User: The target is the probable transcription termination protein NusA, possibly just one domain of it.

Target sequence: MKIRLDTEALKKINLFQTITGSDILDMIDTDDQIFFVVTEGDYGLAVGKDGVKIKKAEKIFKKRIKIIEASKDLETFIKNMIPEVKEIIVKDKKIRIKIDIKDRPRVIGKSGKNIKVMKQLLERMFEINDIKIL

Starting nanobody, numbered sequentially: EVQLVESGGGLVQAGGFLRLSCELRGSTVSGKTTAWFRQAPGKEREFVAGMRSVKIYREFVKGRFTISRDNAKSTVYLQMSSLKPEDTAIYFCARSDDKTYWGSPSDYDYWGRGTQVTVSS

Predicted starting complex, target first:
């Protein structure tokens, strides 16, 4: 598994770790959200009691922050990213995820931003080539 | 010792349906991945469907097959419909204790003996 992080990403990871005490494995920064992948078991540290730590971090970064807990198990990681998942359809290293139609806009995100991030994380962590929401 | 016993195979006409059963003996089905694989003559075993908390399907069987389970009976089912001659194969039940659902046979720890499904044109 190869995780590629530039200097700016490392600075943001270090700051988030300092604020929360959590251990961060990866991050993706977008226009309106930062996605942090936390070490398995560190989700609670990253969020903090009553969300205090993640809210503090959001104020400092001036962006919404989404925390995804890492897992070596693909199904668990997909559920951590997309709690709405109902079915997973696979072909080689490509997956399609079935969810209720009402949840689709939130999961895909505006202009496909969220699905693009999910694709990057799955490629980095599980060598999945593609993801689609059905 | 964990044992997997498949049943429900047989001969069916194209367009027909079958329900395969896999009884797990010596263990529960909950919390673990149970999957169906198939092997046609001269081909490698290929993943068909699996589940632990989420149902997972190969693309070729999307919409025609449904995996389900009954935890009280320690049994996993494959409801097959709209069967095609290409579905003719030996169908195997498999169990993985902690592997992903990528569909590689090497990820599965326990195997049944298989049940034959034959779809005539």
């Amino acid at each position: 598994m190869k995780i590629r992080l530039d200097t700016e990403a490392l600075k943001k990871i270090n700051l988030f770790q300092t604020i929360t005490g959590s251990d961060i494995l990866d991050m993706i920064d977008t226009d309106d959200q930062i996605f942090f992948v936390v070490t398995e078991g560190d989700y609670g540290l990253a969020v903090g009691k009553d969300g205090v730590k993640i809210k503090k971090a959001e104020k400092i970064f001036k962006k919404r922050i989404k925390i995804i807990e890492a897992s070596k198990d693909l199904e668990t990681f997909i559920k951590n990213m997309i709690p709405e998942v109902k079915e997973i359809i696979v072909k080689d290293k490509k997956i399609r995820i079935k969810i209720d139609i009402k949840d689709r806009p939130r999961v895909i995100g505006k202009s496909g931003k969220n699905i693009k991030v999910m694709k990057q994380l799955l490629e980095r962590m599980f060598e999945i080539n593609d993801i689609k929401i059905l | 010792e964990v044992q997997l016993v498949e049943s429900g195979g047989g001969l069916v006409q194209a367009g027909g349906f079958l329900r395969l059963s896999c009884e797990l003996r010596g263990s529960t089905v909950s919390g673990k991945t149970t999957a169906w694989f198939r092997q046609a003559p001269g081909k490698e075993r290929e993943f068909v469907a699996g589940m632990r908390s989420v149902k997972i399907y190969r693309e070729f069987v999307k919409g025609r097959f449904t995996i389900s389970r009954d935890n009280a009976k320690s049994t996993v089912y494959l409801q097959m419909s709209s069967l095609k001659p290409e579905d003719t194969a030996i169908y195997f039940c498999a169990r993985s204790d902690d592997k992903t659902y990528w569909g590689s046979p090497s990820d599965y720890d326990y195997w049944g003996r298989g049940t034959q499904v034959t779809v005539s044109s």

Model: Every structure and outcome here is a computed prediction, not a laboratory measurement.

User: The first mutant changes the binder's R to K at position 52 and Y to R at position 101. R52 forms salt bridges with target D73 and E75 and a hydrogen bond with T76, while Y101 packs against target L74, E75 and I88. What happens?

Model: Predicted affinity is lower than for the starting design. No reliable binding pose emerges, and the two replacements cannot be judged separately.

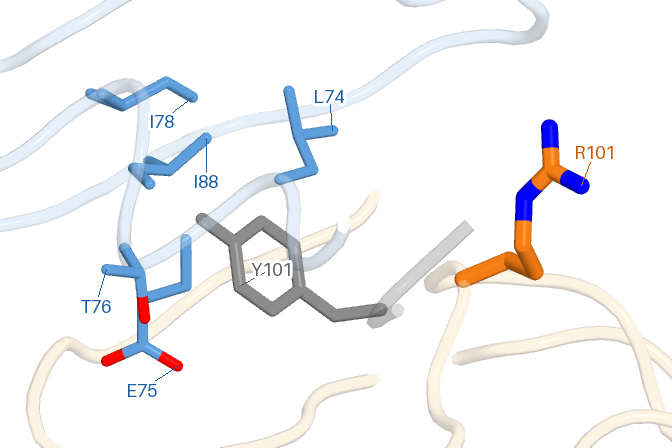
Y101R overlaid on the earlier pose near target L74, E75 and I88, with the old side chain gray, the new one orange and target residues blue. Each close-up shows one of several predicted models, with close polar atoms joined by dashes; the text goes by what most predictions agree on, which may be fewer bonds.

User: What about Y to V at position 57? This CDR2 tyrosine rests on target E87, and its backbone hydrogen-bonds to those of I88 and V90.

Model: Predicted affinity falls sharply, and the binder's placement becomes uncertain. Valine can make the same backbone bonds, so the ring probably helps hold this segment against the target's strand.

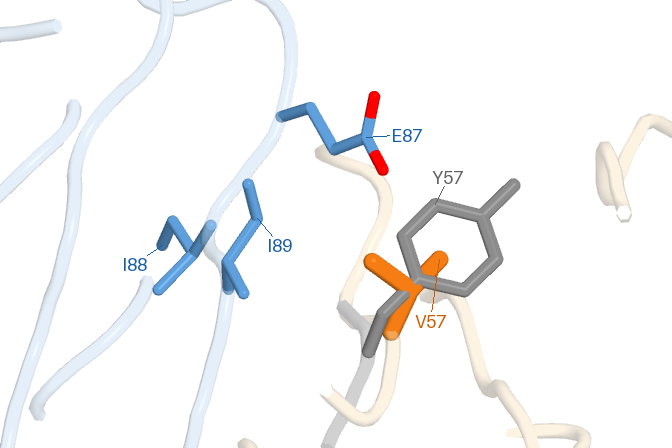
Y57V beside target E87, I88 and I89.

User: And Y to H at position 101 in CDR3, where tyrosine touches target L74, E75 and I88?

Model: Predicted affinity is about level, so the starting design stays. Histidine makes no consistent contact, and binder E59 loses its salt bridge to target R96. Neither that bridge nor the tyrosine's packing seems essential.

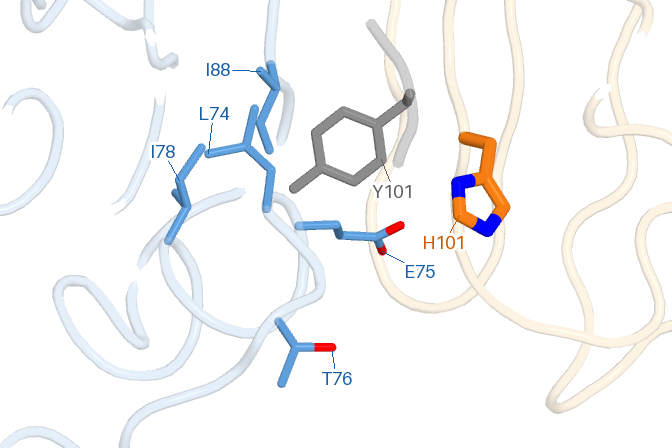
Y101H near target L74, E75 and I88.

User: How does I to L at position 56 fare? The isoleucine lies against target I88.

Model: It comes out far behind in the prediction, without a dependable pose. The two residues are the same size, so shape likely matters: isoleucine branches close to the backbone, which suits an extended strand.

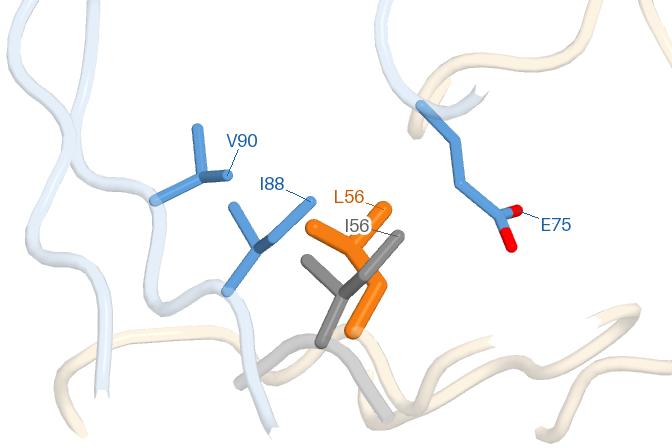
I56L near target E75, I88 and V90.

User: Take K to Q at position 55 with K to P at position 99. K55 pairs backbone to backbone with target I88, and K99 grazes target D73.

Model: Predicted affinity falls. The pose is unresolved, leaving no contacts to show which replacement is responsible.

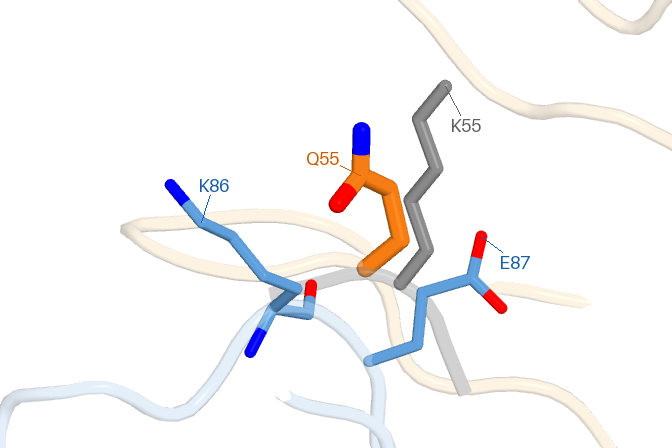
K55Q beside target K86 and E87.

User: What does R to I at position 52 do, given arginine's bonds to target D73, E75 and T76?

Model: Predicted affinity is much lower, with no convincing pose. Isoleucine offers neither charge nor side-chain hydrogen bonds, which this acidic patch probably needs.

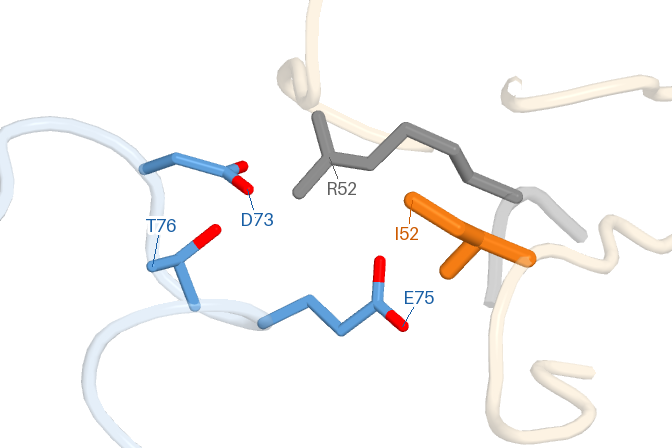
R52I by target D73, E75 and T76.

User: Consider E to R at position 59 with Y to E at position 101. E59 packs on target I89 and K91, bonds to V90's backbone and forms salt bridges with K91 and R96. Y101 touches target L74, E75 and I88.

Model: The pair comes out well behind in the prediction and finds no settled pose. Each replacement puts like charges close together, so repulsion is plausible at either site.

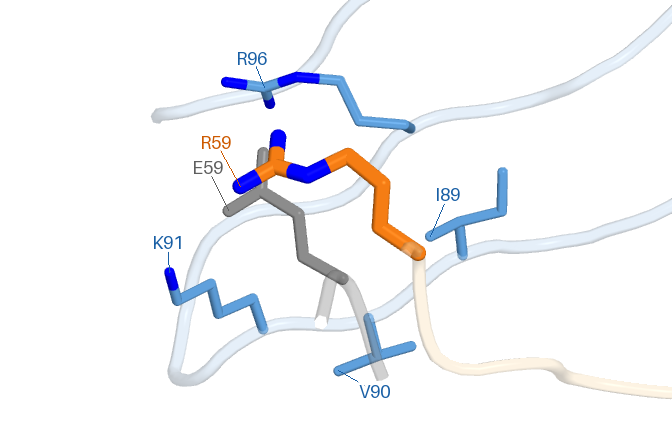
E59R near target I89, K91 and R96.

User: What about K to P at position 99, T to V at position 100 and G to L at position 103? K99 skims target D73, T100 packs against it, and G103 has no regular contact.

Model: Predicted affinity rises, making this the best design so far. P99 brushes target K72 and D73, V100 forms a backbone hydrogen bond with L74, and L103 packs on V90. Binder D98 gains a salt bridge to target K72, and binder W102 trades L74 for D73 and E75. A stiffer loop and added hydrophobic contact may both help, though no replacement is isolated.

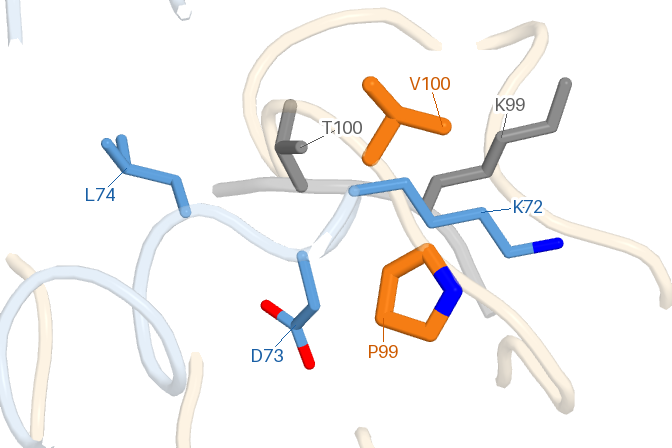
T100V and K99P beside target K72, D73 and L74.

User: On that design, Y101 packs against target F126. What follows from Y to R at position 101?

Model: Predicted affinity is lower, so tyrosine stays. Arginine hydrogen-bonds to the backbone of target F126, but binder D98 loses its salt bridge with target K72, perhaps a poor exchange.

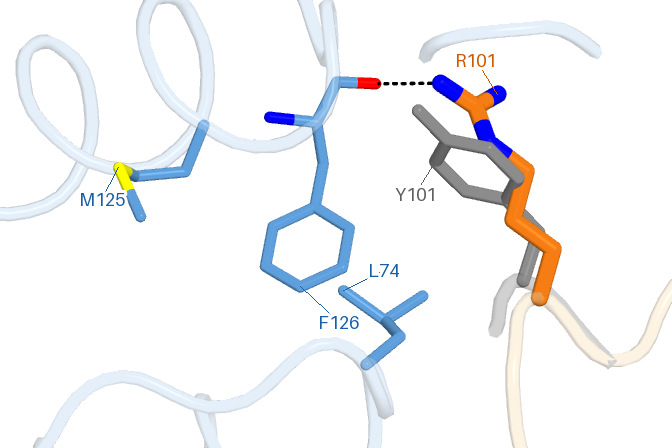
Y101R near target L74, M125 and F126.

User: And R to G at position 58 together with Y to R at position 101? R58 lightly touches target I89 and V90, and Y101 rests on target F126.

Model: Predicted affinity falls steeply, and no trustworthy pose remains. The drop exceeds that of the replacement at 101 alone, so glycine's flexibility may add to the cost in this setting.

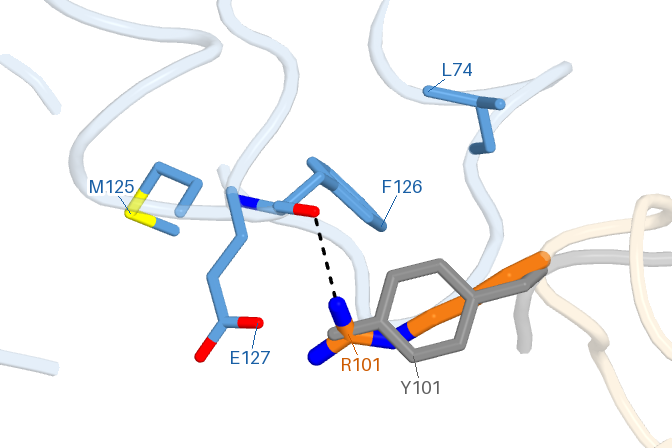
Y101R near target M125, F126 and E127.

User: How about D to R at position 98 with W to F at position 102? D98 has its salt bridge to target K72, while W102 hydrogen-bonds to target D73 and packs on E75.

Model: This mutant comes out ahead in the prediction and becomes the best design so far. R98 has no lasting contact, but F102 packs against target L74, D92, K93 and I128. Binder P99 settles onto target K72 and D73, and binder V100 adds a backbone hydrogen bond to D73. The loop seems to sit better, though either replacement could be the cause.

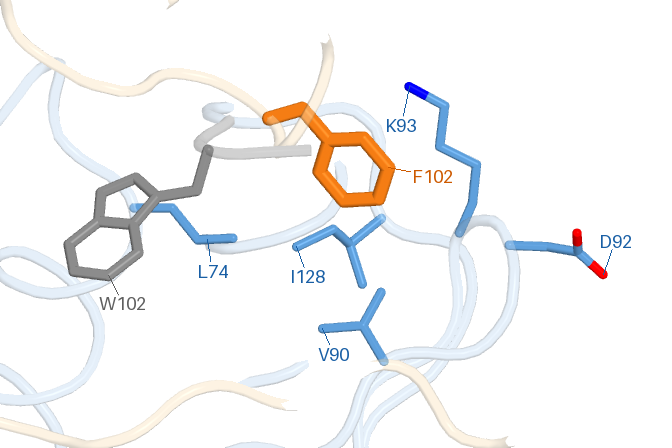
W102F near target L74, D92, K93 and I128, with the old binder overlaid on the new pose.

User: Now take V to I at position 54, Y to D at position 101 and F to Q at position 102. V54 nestles among target E75, K79, V85, E87 and I88. Y101 meets target F126, and F102 has the packing just described.

Model: Predicted affinity is far lower. I54 loses target K79 and E87, D101 only grazes target K72, D73 and L74, and Q102 hydrogen-bonds to D73 and E75. Binder P99 loses its packing, and binder R52 its salt bridge to E75. Removing both rings may unseat CDR3, but the bulkier I54 could also contribute.

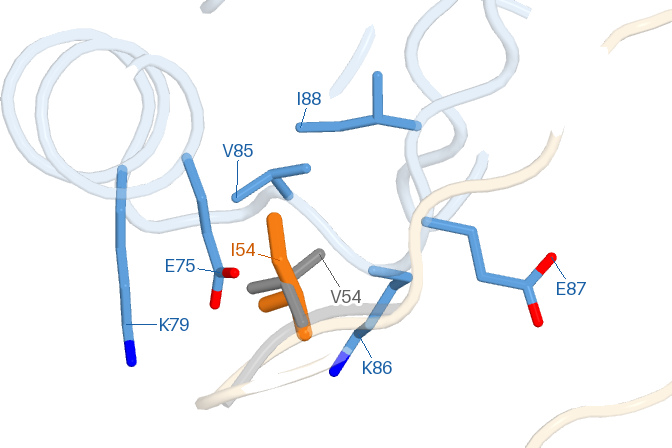
V54I among target E75, K79, V85, E87 and I88.

User: With R98 and F102 in place, what does Y to R at position 101 do? The tyrosine still contacts target F126.

Model: Predicted affinity is higher, and this is now the best design so far. R101 packs on target F126 and hydrogen-bonds to the backbone of M125, although binder R52 loses its salt bridge to E75 and binder F102 leaves I128. The same replacement lost ground earlier, so its value evidently depends on its neighbors, perhaps because there is no longer a D98 salt bridge to forfeit.

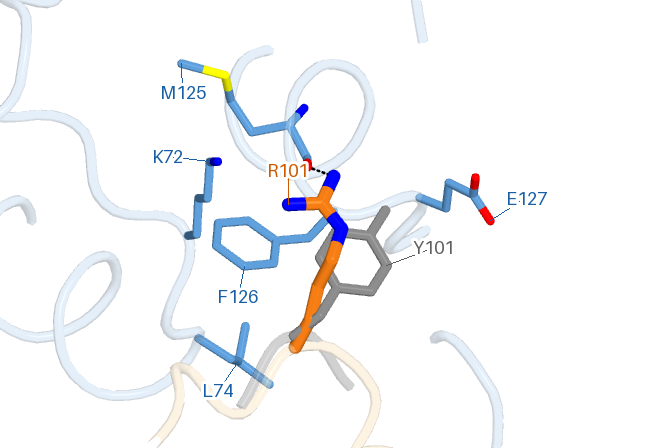
Y101R near target L74, M125 and F126.

User: What of Y to W at position 57, where tyrosine lies on target E87 and pairs with the I88 and V90 backbone?

Model: Predicted affinity drops a long way. The pose shifts, W57 just reaches target L25, and binder V54 loses target V85. With valine also disfavored, this site appears to need something close to tyrosine's size and shape.

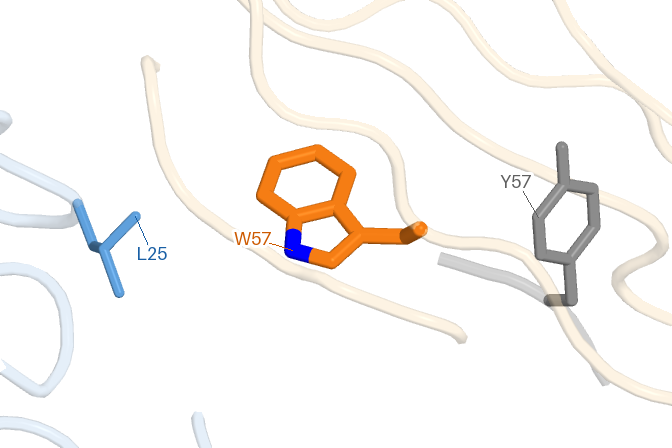
Y57W near target L25, with the old binder overlaid on the new pose.

User: Suppose we combine R to T at position 52, V to I at position 54 and L to V at position 103. R52 engages target D73, E75 and T76, V54 fills its site between target E75 and I88, and L103 touches target V90.

Model: The combination comes out far behind in the prediction, with its pose in doubt. Losing the charge at 52 is a likely contributor, but the other replacements may matter too.

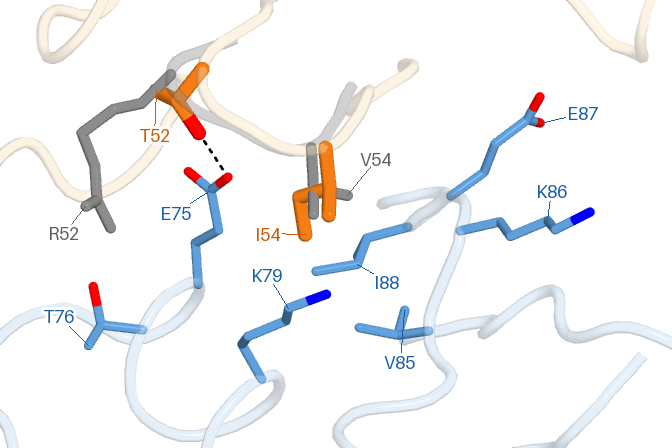
V54I and R52T near target E75, T76, K79 and I88.

User: And R to L at position 52 alone? Arginine has a salt bridge to target D73, packing on E75 and a hydrogen bond to T76.

Model: Predicted affinity falls heavily. L52 makes only a backbone hydrogen bond with target E75, and binder I56 now packs on E75. Like isoleucine, leucine presumably cannot stand in for the polar bonds.

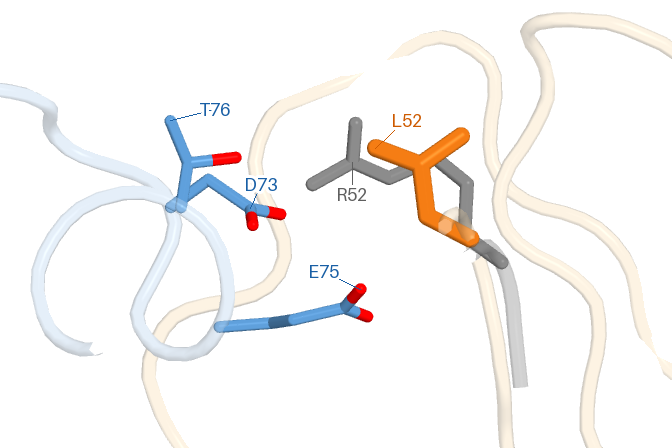
R52L by target D73, E75 and T76.

User: What about R to K at position 52, R to G at position 58 and F to Y at position 102? R52 holds target D73, E75 and T76, R58 grazes target V90, and F102 now only brushes target F126.

Model: Predicted affinity is essentially unchanged, so the mutant is not carried forward. K52 keeps the bonds to target D73 and T76, suggesting that lysine's charge can serve in this setting. G58 skims target I89 and V90, and Y102 skims F126 and E127. Binder F47 and I56 gain packing on V90, and I56 also on E75.

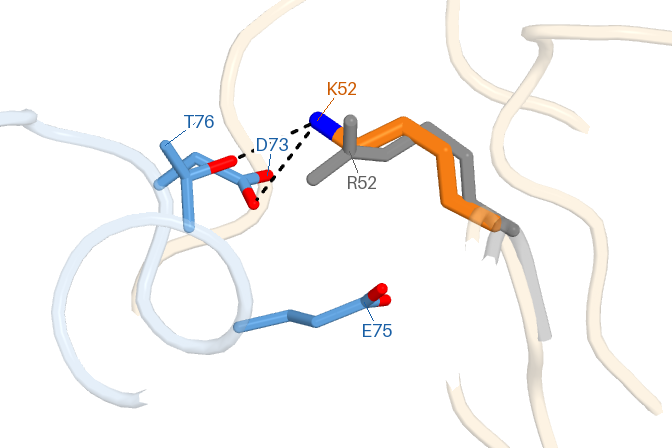
R52K by target D73, E75 and T76.

User: How does R to G at position 58 fare with S to A at position 96? R58 has slight contact with target V90, and S96 no steady contact.

Model: Predicted affinity holds about even, and the best design so far stays. Binder A96 remains out of contact, G58 grazes target I89 and V90, and binder F47 and I56 again pack on V90. That packing may offset any cost of glycine here.

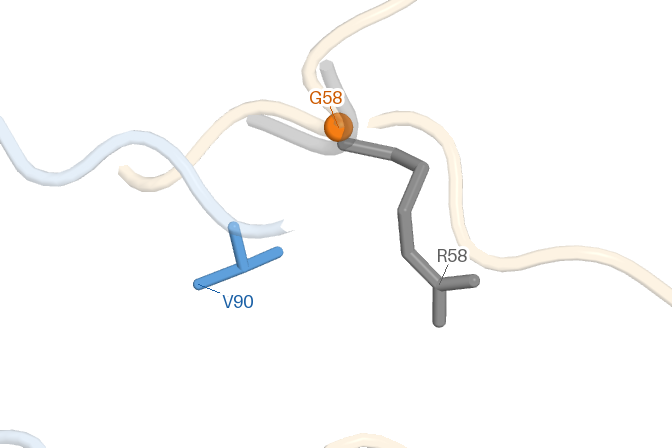
R58G near target V90.

User: Which design is best overall?

Model: The one carrying R98, P99, V100, R101, F102 and L103, all in CDR3. Its predicted affinity is much higher than the starting design's, and its interface is modelled with confidence.

Final sequence: EVQLVESGGGLVQAGGFLRLSCELRGSTVSGKTTAWFRQAPGKEREFVAGMRSVKIYREFVKGRFTISRDNAKSTVYLQMSSLKPEDTAIYFCARSDRPVRFLSPSDYDYWGRGTQVTVSS

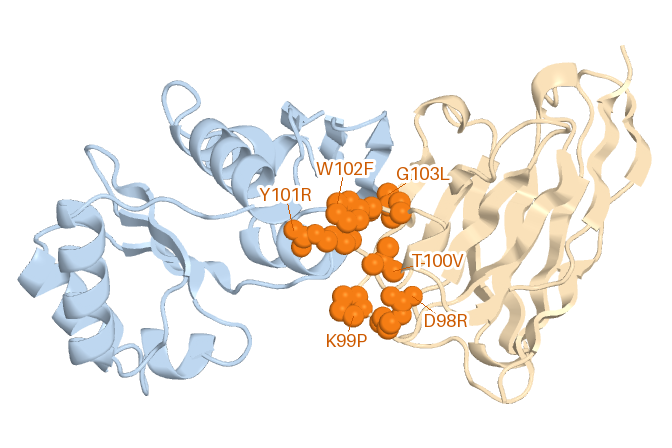
The final complex, with the target pale blue, the binder pale orange and side chains that differ from the start as orange spheres.

User: What does this target want from a binder?

Model: The predictions favor a CDR2 whose backbone pairs with target I88 and V90 through binder positions 55, 57 and 59. They favor a positive side chain at 52 facing target D73 and E75, with S53 hydrogen-bonding to E75 and K79. Compact V54, branched I56 and aromatic Y57 supply the packing, and acidic E59 complements target K91.

In CDR3, they favor P99 and V100 along target K72 to L74, leucine at 103 against V90 and a ring such as phenylalanine at 102, though these gains came in groups. Arginine at 101, reaching target M125 and F126, is favored only once R98 and F102 are present.

The predictions argue against uncharged residues at 52, leucine at 56, and valine or tryptophan at 57. Isoleucine at 54, arginine at 59 and acidic residues at 101 also look best avoided, although they appear only in combinations.